Student: The target is a lactococcin 972 family bacteriocin: MKIKTLVAAAVVGVAALMPSASQAATAATGGFYWSPDGGAQSASLNDPRSGHCYTLRGTHPPFYAMNATDRTARYYSSAGCSGYRGSVAPGMSGNVTRYVKFG

The starting binder is a nanobody: QVQLVESGGGLVQAGASLRLSCAASGSFSWDNILQIGWYRQAPGKQRELVAAINPRGGKINYADSVKGRFTISRDRAKNMVYLQMNSLKPEDTAVYYCNFFSLIRGKFNNSWGQGTQVTVSS

Predicted starting complex, target first:
């Protein structure tokens, strides 16, 4: 997998030691774009942090969004990213709720 | 509306380099473009992002599988986008597509080229 330098965690107790998975990147690479008001203006998140719950600004959710990052954008019904509703794969577009996490 | 035409693909041996070009023509404004990207699709697989430029922030991203080997760039004056591909591997074999993502009056507009085949033999 495309994970950088590992912070190893070995599996112990099953007669095999496994190296830890590569240390995952803590941020997505690229931009996540949406139309906050349904008009000509766009909003963006650049290199959004993995696992962090973003509250998208705007007046008219659901938002038309384009996930131009290298990570899946997952969207949720509630603040703090609870109530999973769906996802937008890397390079794809879709309508998202206000609450989005990259993973 | 923008039209995109890719070129520069071909058959090469593992370890070789190729430079793909994407010529943009027609009516468009660079200011409306939110992302410029190269995608690839191997037979039986989903299309995946390879490299992208975010013009507003100047940020560039790469798929993990190509980092350090591929470089995306553009020439605004010539309306060209490039993908320099070094140290090619058989797993890089795919049709490569150029893509412009724009926001026009609150609606996203995806423009795709027809693709260029890259085949890397072992």
């Amino acid at each position: 997998m495309k994970i950088k330098t590992l912070v190893a965690a070995a599996v112990v107790g099953v007669a095999a030691l496994m190296p830890s998975a590569s240390q995952a990147a803590t941020a997505a690479t690229g931009g996540f774009y949406w139309s906050p008001d349904g008009g000509a203006q766009s909003a963006s998140l650049n290199d959004p942090r993995s696992g962090h719950c973003y509250t998208l600004r705007g007046t008219h959710p659901p938002f038309y969004a384009m996930n131009a990052t290298d990570r899946t954008a997952r969207y949720y019904s509630s603040a703090g990213c609870s109530g999973y509703r769906g996802s937008v794969a890397p390079g794809m577009s879709g309508n998202v709720t206000r609450y989005v996490k990259f993973g | 509306q923008v039209q995109l035409v890719e070129s520069g693909g071909g058959l090469v041996q593992a370890g070789a380099s190729l430079r793909l070009s994407c010529a943009a023509s027609g009516s468009f404004s660079w200011d409306n473009i939110l992302q410029i990207g190269w995608y690839r699709q191997a037979p039986g697989k989903q299309r995946e992002l390879v490299a992208a430029i975010n013009p507003r922030g100047g940020k560039i991203n790469y798929a993990d599988s190509v980092k350090g080997r591929f470089t995306i760039s553009r020439d605004r004056a010539k309306n060209m986008v490039y993908l320099q591909m070094n140290s090619l591997k058989p797993e890089d074999t795919a049709v490569y597509y150029c893509n412009f993502f724009s926001l026009i009056r609150g609606k996203f507009n995806n423009s795709w080229g027809q693709g260029t085949q890259v085949t890397v033999s072992s």

Tutor: All structures and binding outcomes here are computed predictions, not measurements.

Student: Numbering each chain sequentially, does F to T at position 108 of the binder disrupt association with the target?

Tutor: Yes, predicted association is weaker, so the starting design stays the baseline, our best so far. CDR3 trades an aromatic ring for a small polar side chain, but neither design has a reliable pose, so contacts cannot explain the loss.

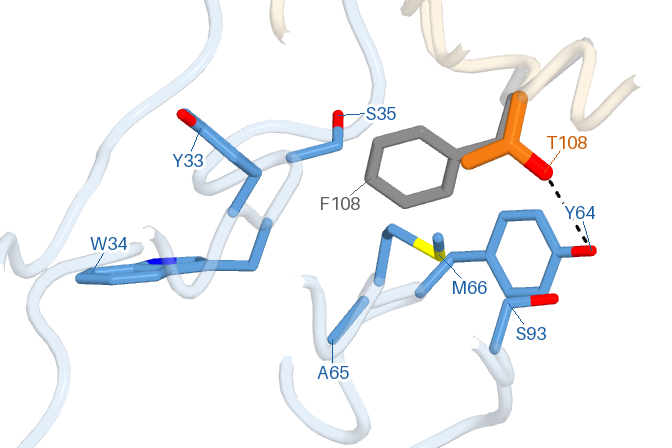
F to T at position 108 near target Y33, W34 and Y64, with the old side chain gray, the new one orange and target residues blue. Only one of the repeated predictions is pictured each time, with dashes for its possible hydrogen bonds; some don't hold up in repeat predictions, and the text doesn't count them.

Student: Would you expect N to D at position 32, N to G at 54 and F to V at 101 to destabilise the complex?

Tutor: No, predicted stability stays about the same, and the baseline stands. CDR1 gains a negative charge while CDR2 and CDR3 lose bulk, but the binder's placement remains uncertain.

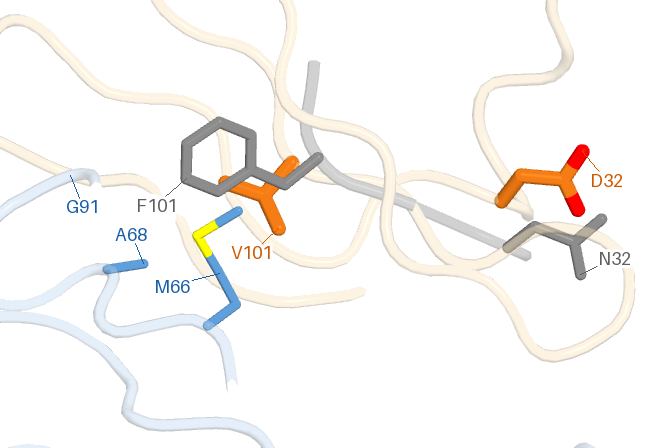
F to V at position 101 and N to D at 32, with target M66, A68 and G91.

Student: Rate L to R at position 34, R to P at 56 and F to G at 108: helps, hurts or neutral?

Tutor: Hurts, by prediction. The variant adds charge to CDR1, constrains the CDR2 backbone and removes a ring from CDR3. Without a dependable pose, the cause stays open.

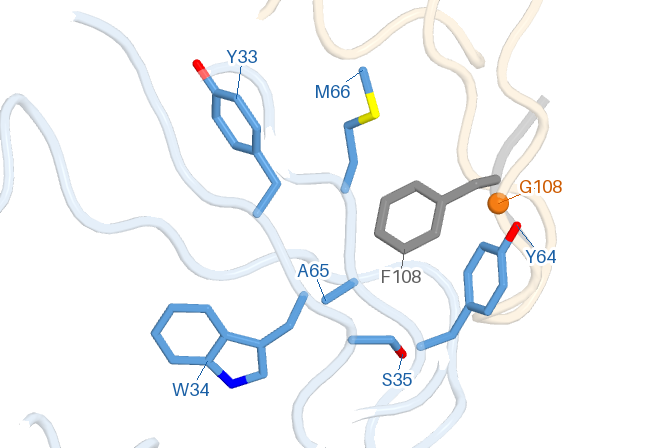
F to G at position 108, with target Y33, W34 and Y64.

Student: After F to I at position 101, L to K at 103 and F to V at 108, does the binder attach better?

Tutor: No, it is predicted to attach less well. CDR3 loses aromatic surface and gains a charge, but there is no trustworthy interface to show which matters.

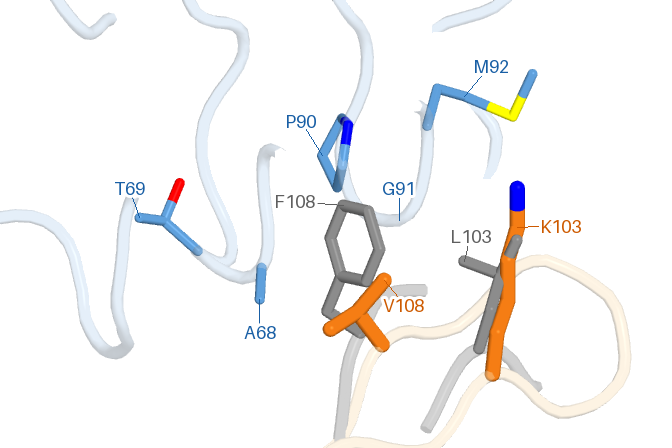
F to V at position 108 and L to K at 103 near target P90, G91 and M92, with the old binder overlaid on the new pose.

Student: How do F to V at position 101, R to D at 105 and N to H at 109 alter recognition of the target?

Tutor: Predicted recognition is essentially unchanged. Even with a charge reversed in CDR3, the binder finds no definite placement, and the baseline stays.

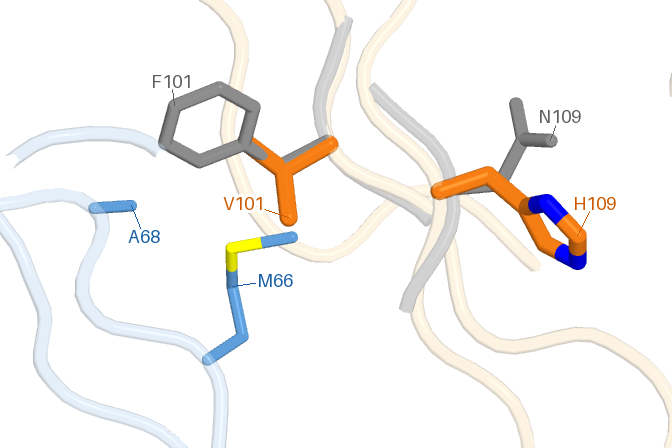
F to V at position 101 and N to H at 109 near target M66 and A68, with the old binder overlaid on the new pose.

Student: Do R to M at position 105, F to I at 108 and N to D at 110 disrupt association?

Tutor: No, modelled association is about the same, and none is kept. The pose is still unresolved, though replacing binder F108 evidently need not hurt in every combination.

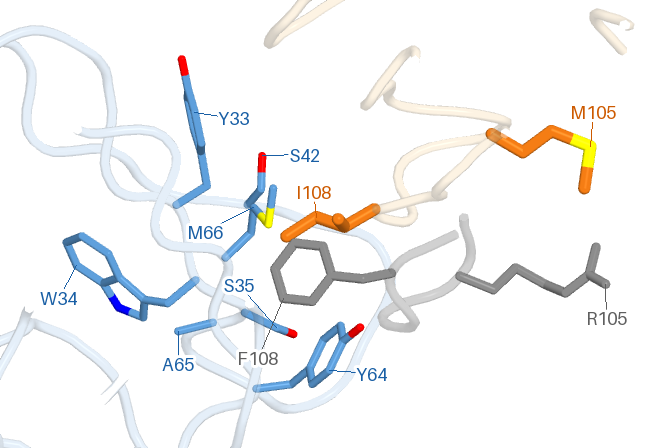
F to I at position 108 and R to M at 105, with target Y33, W34 and Y64.

Student: Would you expect L to E at position 34 to destabilise the complex?

Tutor: No, expected stability is much the same. An acid replaces a hydrophobic CDR1 side chain without settling the pose, so the baseline keeps leucine.

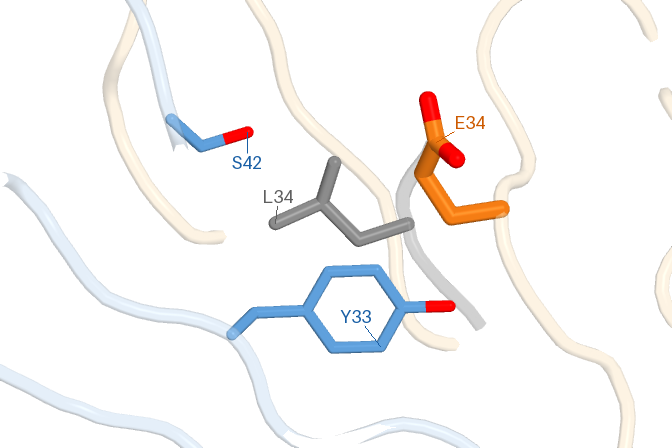
L to E at position 34, with target Y33 and S42.

Student: Does G to L at position 57 help, hurt or make no difference?

Tutor: It helps predicted binding greatly, and this variant becomes the baseline. The binder now has a defined pose, with L57 in CDR2 resting against target G30 and N46. Leucine may cover the backbone that the target's glycine leaves exposed, and may also make the binder's loop less flexible.

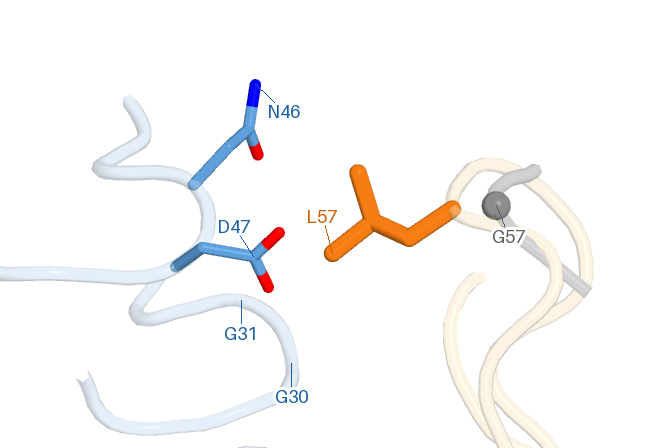
G to L at position 57 near target G30 and N46, with the old binder overlaid on the new pose.

Student: With Q to L at position 35, N to D at 54 and G to N at 58, does the binder attach better?

Tutor: Yes, it is predicted to attach better, and all three enter the baseline. Binder N54 only grazes the target, whereas D54 hydrogen bonds to target Y33 and the G31 backbone, plausibly because a carboxylate is a good acceptor. Position 35 in CDR1 lies against target A68 either way, and 58 makes no lasting contact. Binder R56 also gains a hydrogen bond and packing with target Y33, which binder F101 leaves, and framework Y39 meets target M92. D54 is an appealing explanation, but its effect is not isolated.

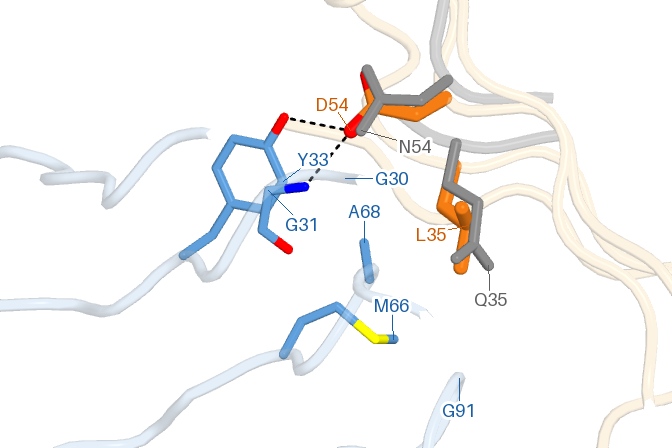
N to D at position 54 and Q to L at 35, with target G31, Y33 and A68.

Student: How does L to I at position 57 alter recognition?

Tutor: Predicted recognition worsens sharply. Where leucine fits against target G30 and N46, isoleucine only brushes N46. The binder shifts and, despite some new contacts, its Y39 loses target G91 and M92. The side chains are equal in size, so shape probably matters: isoleucine branches nearer the backbone.

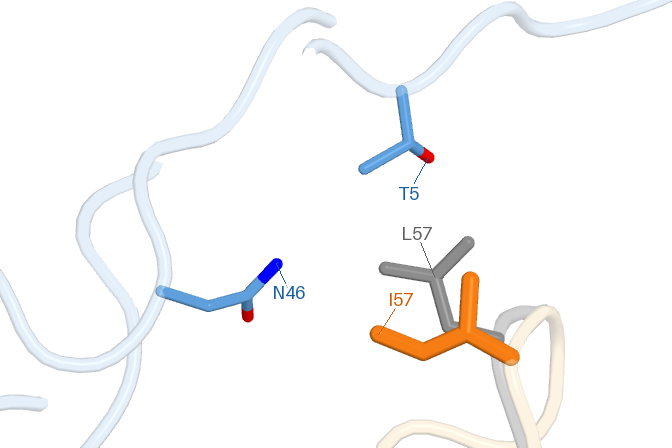
L to I at position 57 near target T5 and N46, with the old binder overlaid on the new pose.

Student: Do L to A at position 57, F to V at 101 and K to R at 107 disrupt association?

Tutor: Yes, predicted association is severely disrupted, and no reliable pose remains. In the baseline, binder L57 covers target G30 and N46, binder F101 meets target M66, and binder K107 has no stable partner. Shrinking the hydrophobic pair may remove needed support.

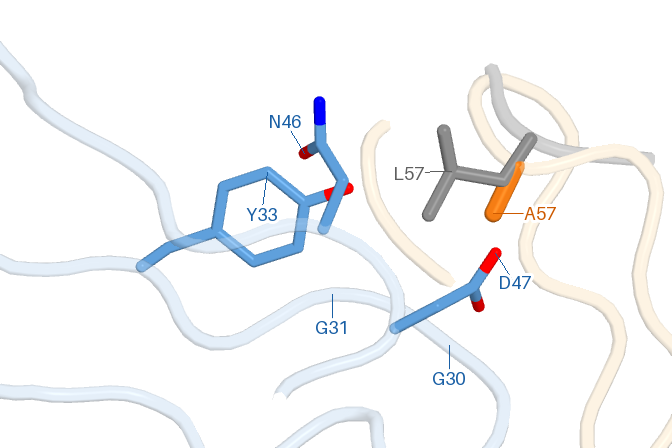
L to A at position 57 near target G30 and N46, with the variant overlaid on the earlier pose.

Student: Would you expect R to S at position 56, K to N at 59 and F to I at 101 to destabilise the complex?

Tutor: Yes, it is predicted to be far less stable, with no clear placement. Baseline R56 hydrogen bonds to target Y33 and N46, while K59 lies along target T29 and G30 and forms a salt bridge with D47. Shorter, neutral residues probably cannot replace these links, though the ring touching target M66 goes too.

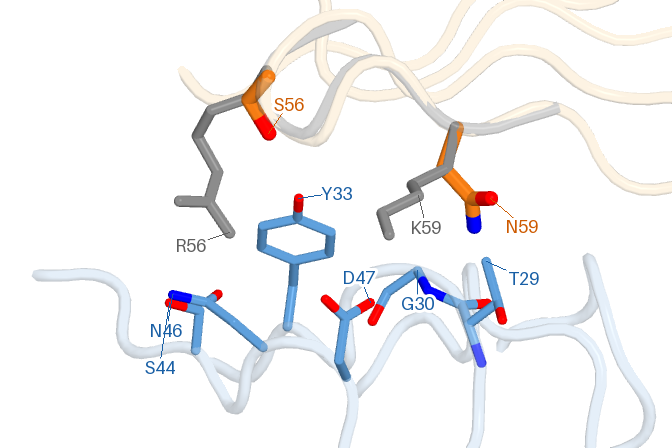
R to S at position 56 and K to N at 59 near target Y33, N46 and D47, with the variant overlaid on the earlier pose.

Student: Rate S to L at position 102, L to G at 103 and K to R at 107: helps, hurts or neutral?

Tutor: Helps, by prediction, making this the baseline. Direct contacts explain little: 102 has no regular partner before or after, 103 gives up target S42, and R107 merely skims target G39. The benefit may be indirect, since binder L35, D54 and F101 gain packing against target G91, Y33 and Y64 respectively, although binder N110 loses its hydrogen bond to Y64.

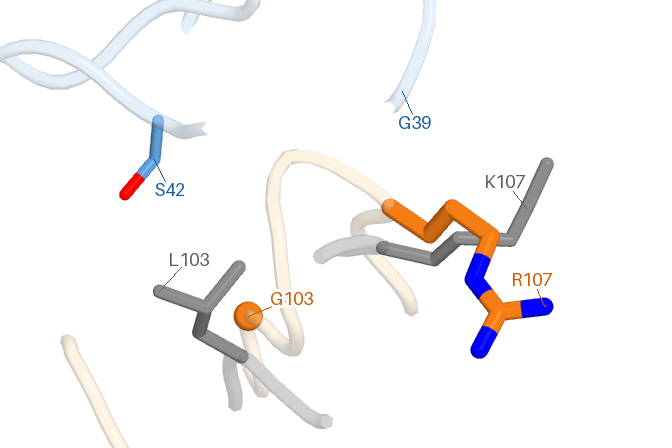
L to G at position 103 and K to R at 107, with target G39 and S42.

Student: After D to N at position 54, L to G at 57 and G to L at 103, does the binder attach better?

Tutor: No, predicted attachment is much poorer. These reversions shift the pose: position 54 loses its hydrogen bonds to target G31 and Y33, and 57 lets go of target G30 and N46. The restored L103 hardly reaches target S42. This suggests that CDR2 anchors the binder.

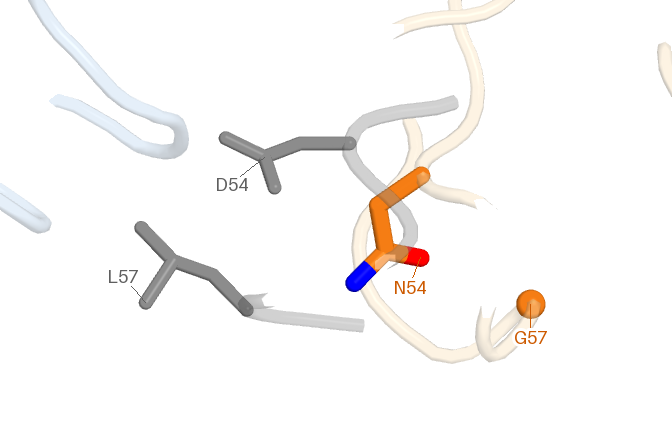
L to G at position 57 and D to N at 54, with the old binder overlaid on the new pose and no target residue near enough to draw.

Student: How do D to L at position 54, L to A at 57 and F to I at 101 alter recognition?

Tutor: Modelled recognition becomes far worse. Binder L54 rests on target T29, but its side chain cannot hydrogen bond as aspartate does, and A57 scarcely reaches T29. In the shifted pose, binder I101 meets target M66, A68 and G91, while binder R56 loses its bond to target Y33. New CDR3 contacts apparently cannot compensate for the CDR2 losses.

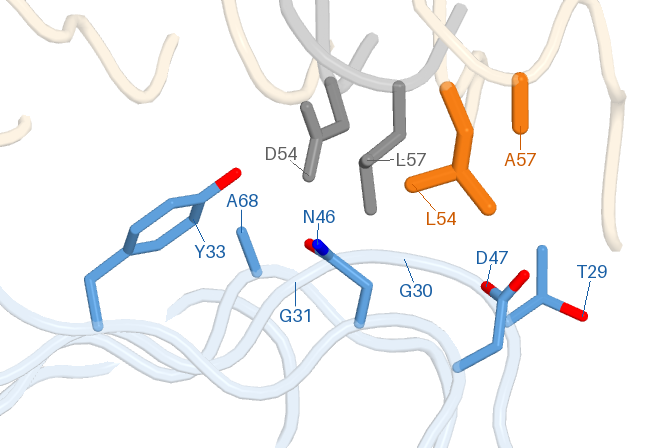
D to L at position 54 and L to A at 57, with target T29, G31, Y33 and N46.

Student: Do L to R at position 34, F to T at 101 and N to I at 110 disrupt association?

Tutor: Yes, predicted association weakens. Binder R34 still lies against target Y33, and T101 keeps target M66 but loses Y64. Binder I110 forfeits asparagine's hydrogen bond to target S93. Those losses may outweigh the new packing as binder F108 moves from target S42 to A65 and M66.

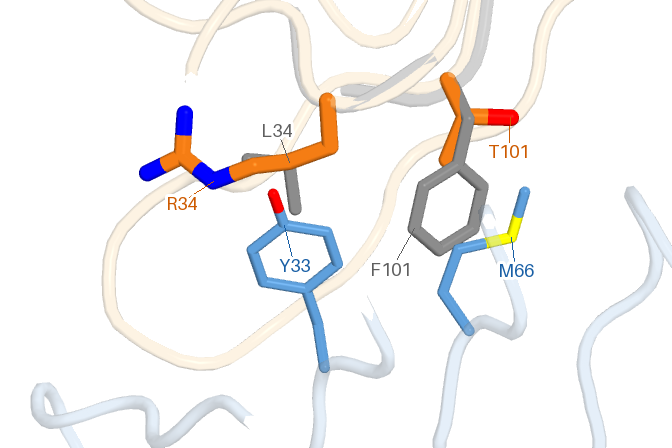
F to T at position 101 and L to R at 34 near target Y33 and M66, with the old binder overlaid on the new pose.

Student: Would you expect L to P at position 35, K to R at 59 and F to W at 108 to destabilise the complex?

Tutor: Yes, expected stability falls. Binder R59 keeps the salt bridge to target D47, but P35 trades target M66 and G91 for Y33, and W108 leaves target Y33 and W34 while bonding to the G39 backbone. The pose moves, breaking framework contacts with target P90, G91 and M92. Proline's rigidity or tryptophan's bulk could be responsible.

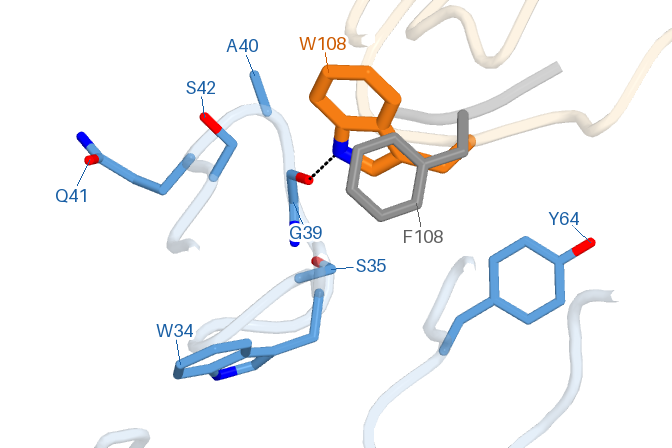
F to W at position 108, with target W34, G39, S42 and Y64.

Student: Rate K to R at position 59, G to S at 106 and R to P at 107: helps, hurts or neutral?

Tutor: Helps predicted binding, and all three join the baseline. Binder R59 preserves lysine's contacts with target T29, G30 and D47. Position 106 loses a backbone hydrogen bond to target S35, and neither S106 nor P107 holds a contact. However, binder I104 settles onto target Y33 and W34 as binder F108 withdraws, and F101 gains target S93. Proline may reshape CDR3, but no substitution can take sole credit.

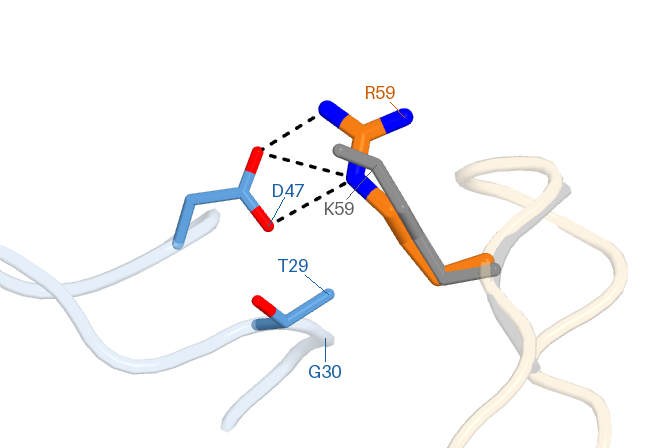
K to R at position 59, with target T29, G30 and D47.

Student: With L to A at position 57, F to V at 101 and R to G at 105, does the binder attach better?

Tutor: No, it is predicted to attach far less well. Binder A57 keeps target G30 but misses N46, V101 keeps target M66 but misses S93, and G105 loses arginine's hold on target G38, G39 and A40. The pose shifts, and binder R56 loses its hydrogen bonds to target Y33, S44 and N46. The larger side chains may help hold R56 in place.

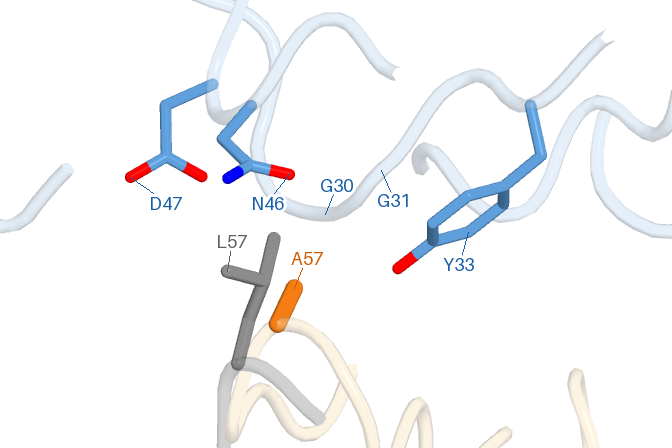
L to A at position 57, with target G30, Y33 and N46.

Student: Which design is best overall?

Tutor: The current baseline, predicted to bind far better than the start, carries the new residues L35, D54, L57, N58, R59, L102, G103, S106 and P107: QVQLVESGGGLVQAGASLRLSCAASGSFSWDNILLIGWYRQAPGKQRELVAAIDPRLNRINYADSVKGRFTISRDRAKNMVYLQMNSLKPEDTAVYYCNFFLGIRSPFNNSWGQGTQVTVSS

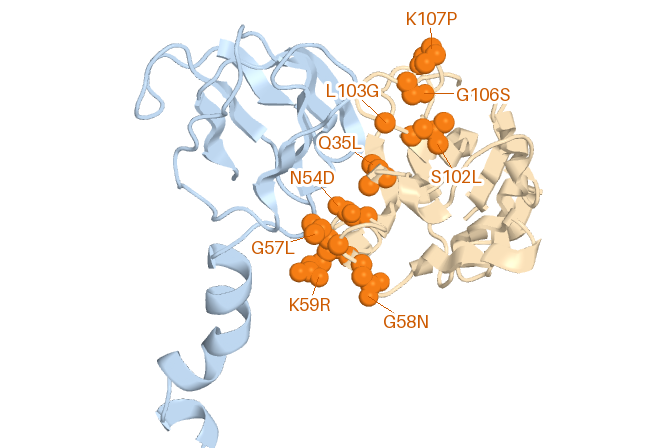
The final complex, with the target pale blue, the binder pale orange and side chains that differ from the start as orange spheres.

Student: What does this target want from a binder?

Tutor: The predictions most clearly favor leucine at binder position 57, against target G30 and N46. Around it, on evidence from combined substitutions, they favor aspartate at 54 for target G31 and Y33, arginine at 56 for target Y33, S44 and N46, and a long positive side chain at 59 for target D47.

Beyond CDR2, the favored interface is largely hydrophobic: binder L34 on target Y33, binder L35 and F101 around target M66, and framework Y39 and L49 along target P90 to M92. In CDR3, I104 nestles among target Y33, W34 and Y64, although it is never varied, and R105 bonds to the target's G38 backbone.

The predictions disfavor small residues or isoleucine at 57, and combinations that remove the CDR2 charges or put proline at 35. Once the pose is defined, every variant shrinking F101 also fares worse, though always alongside other substitutions.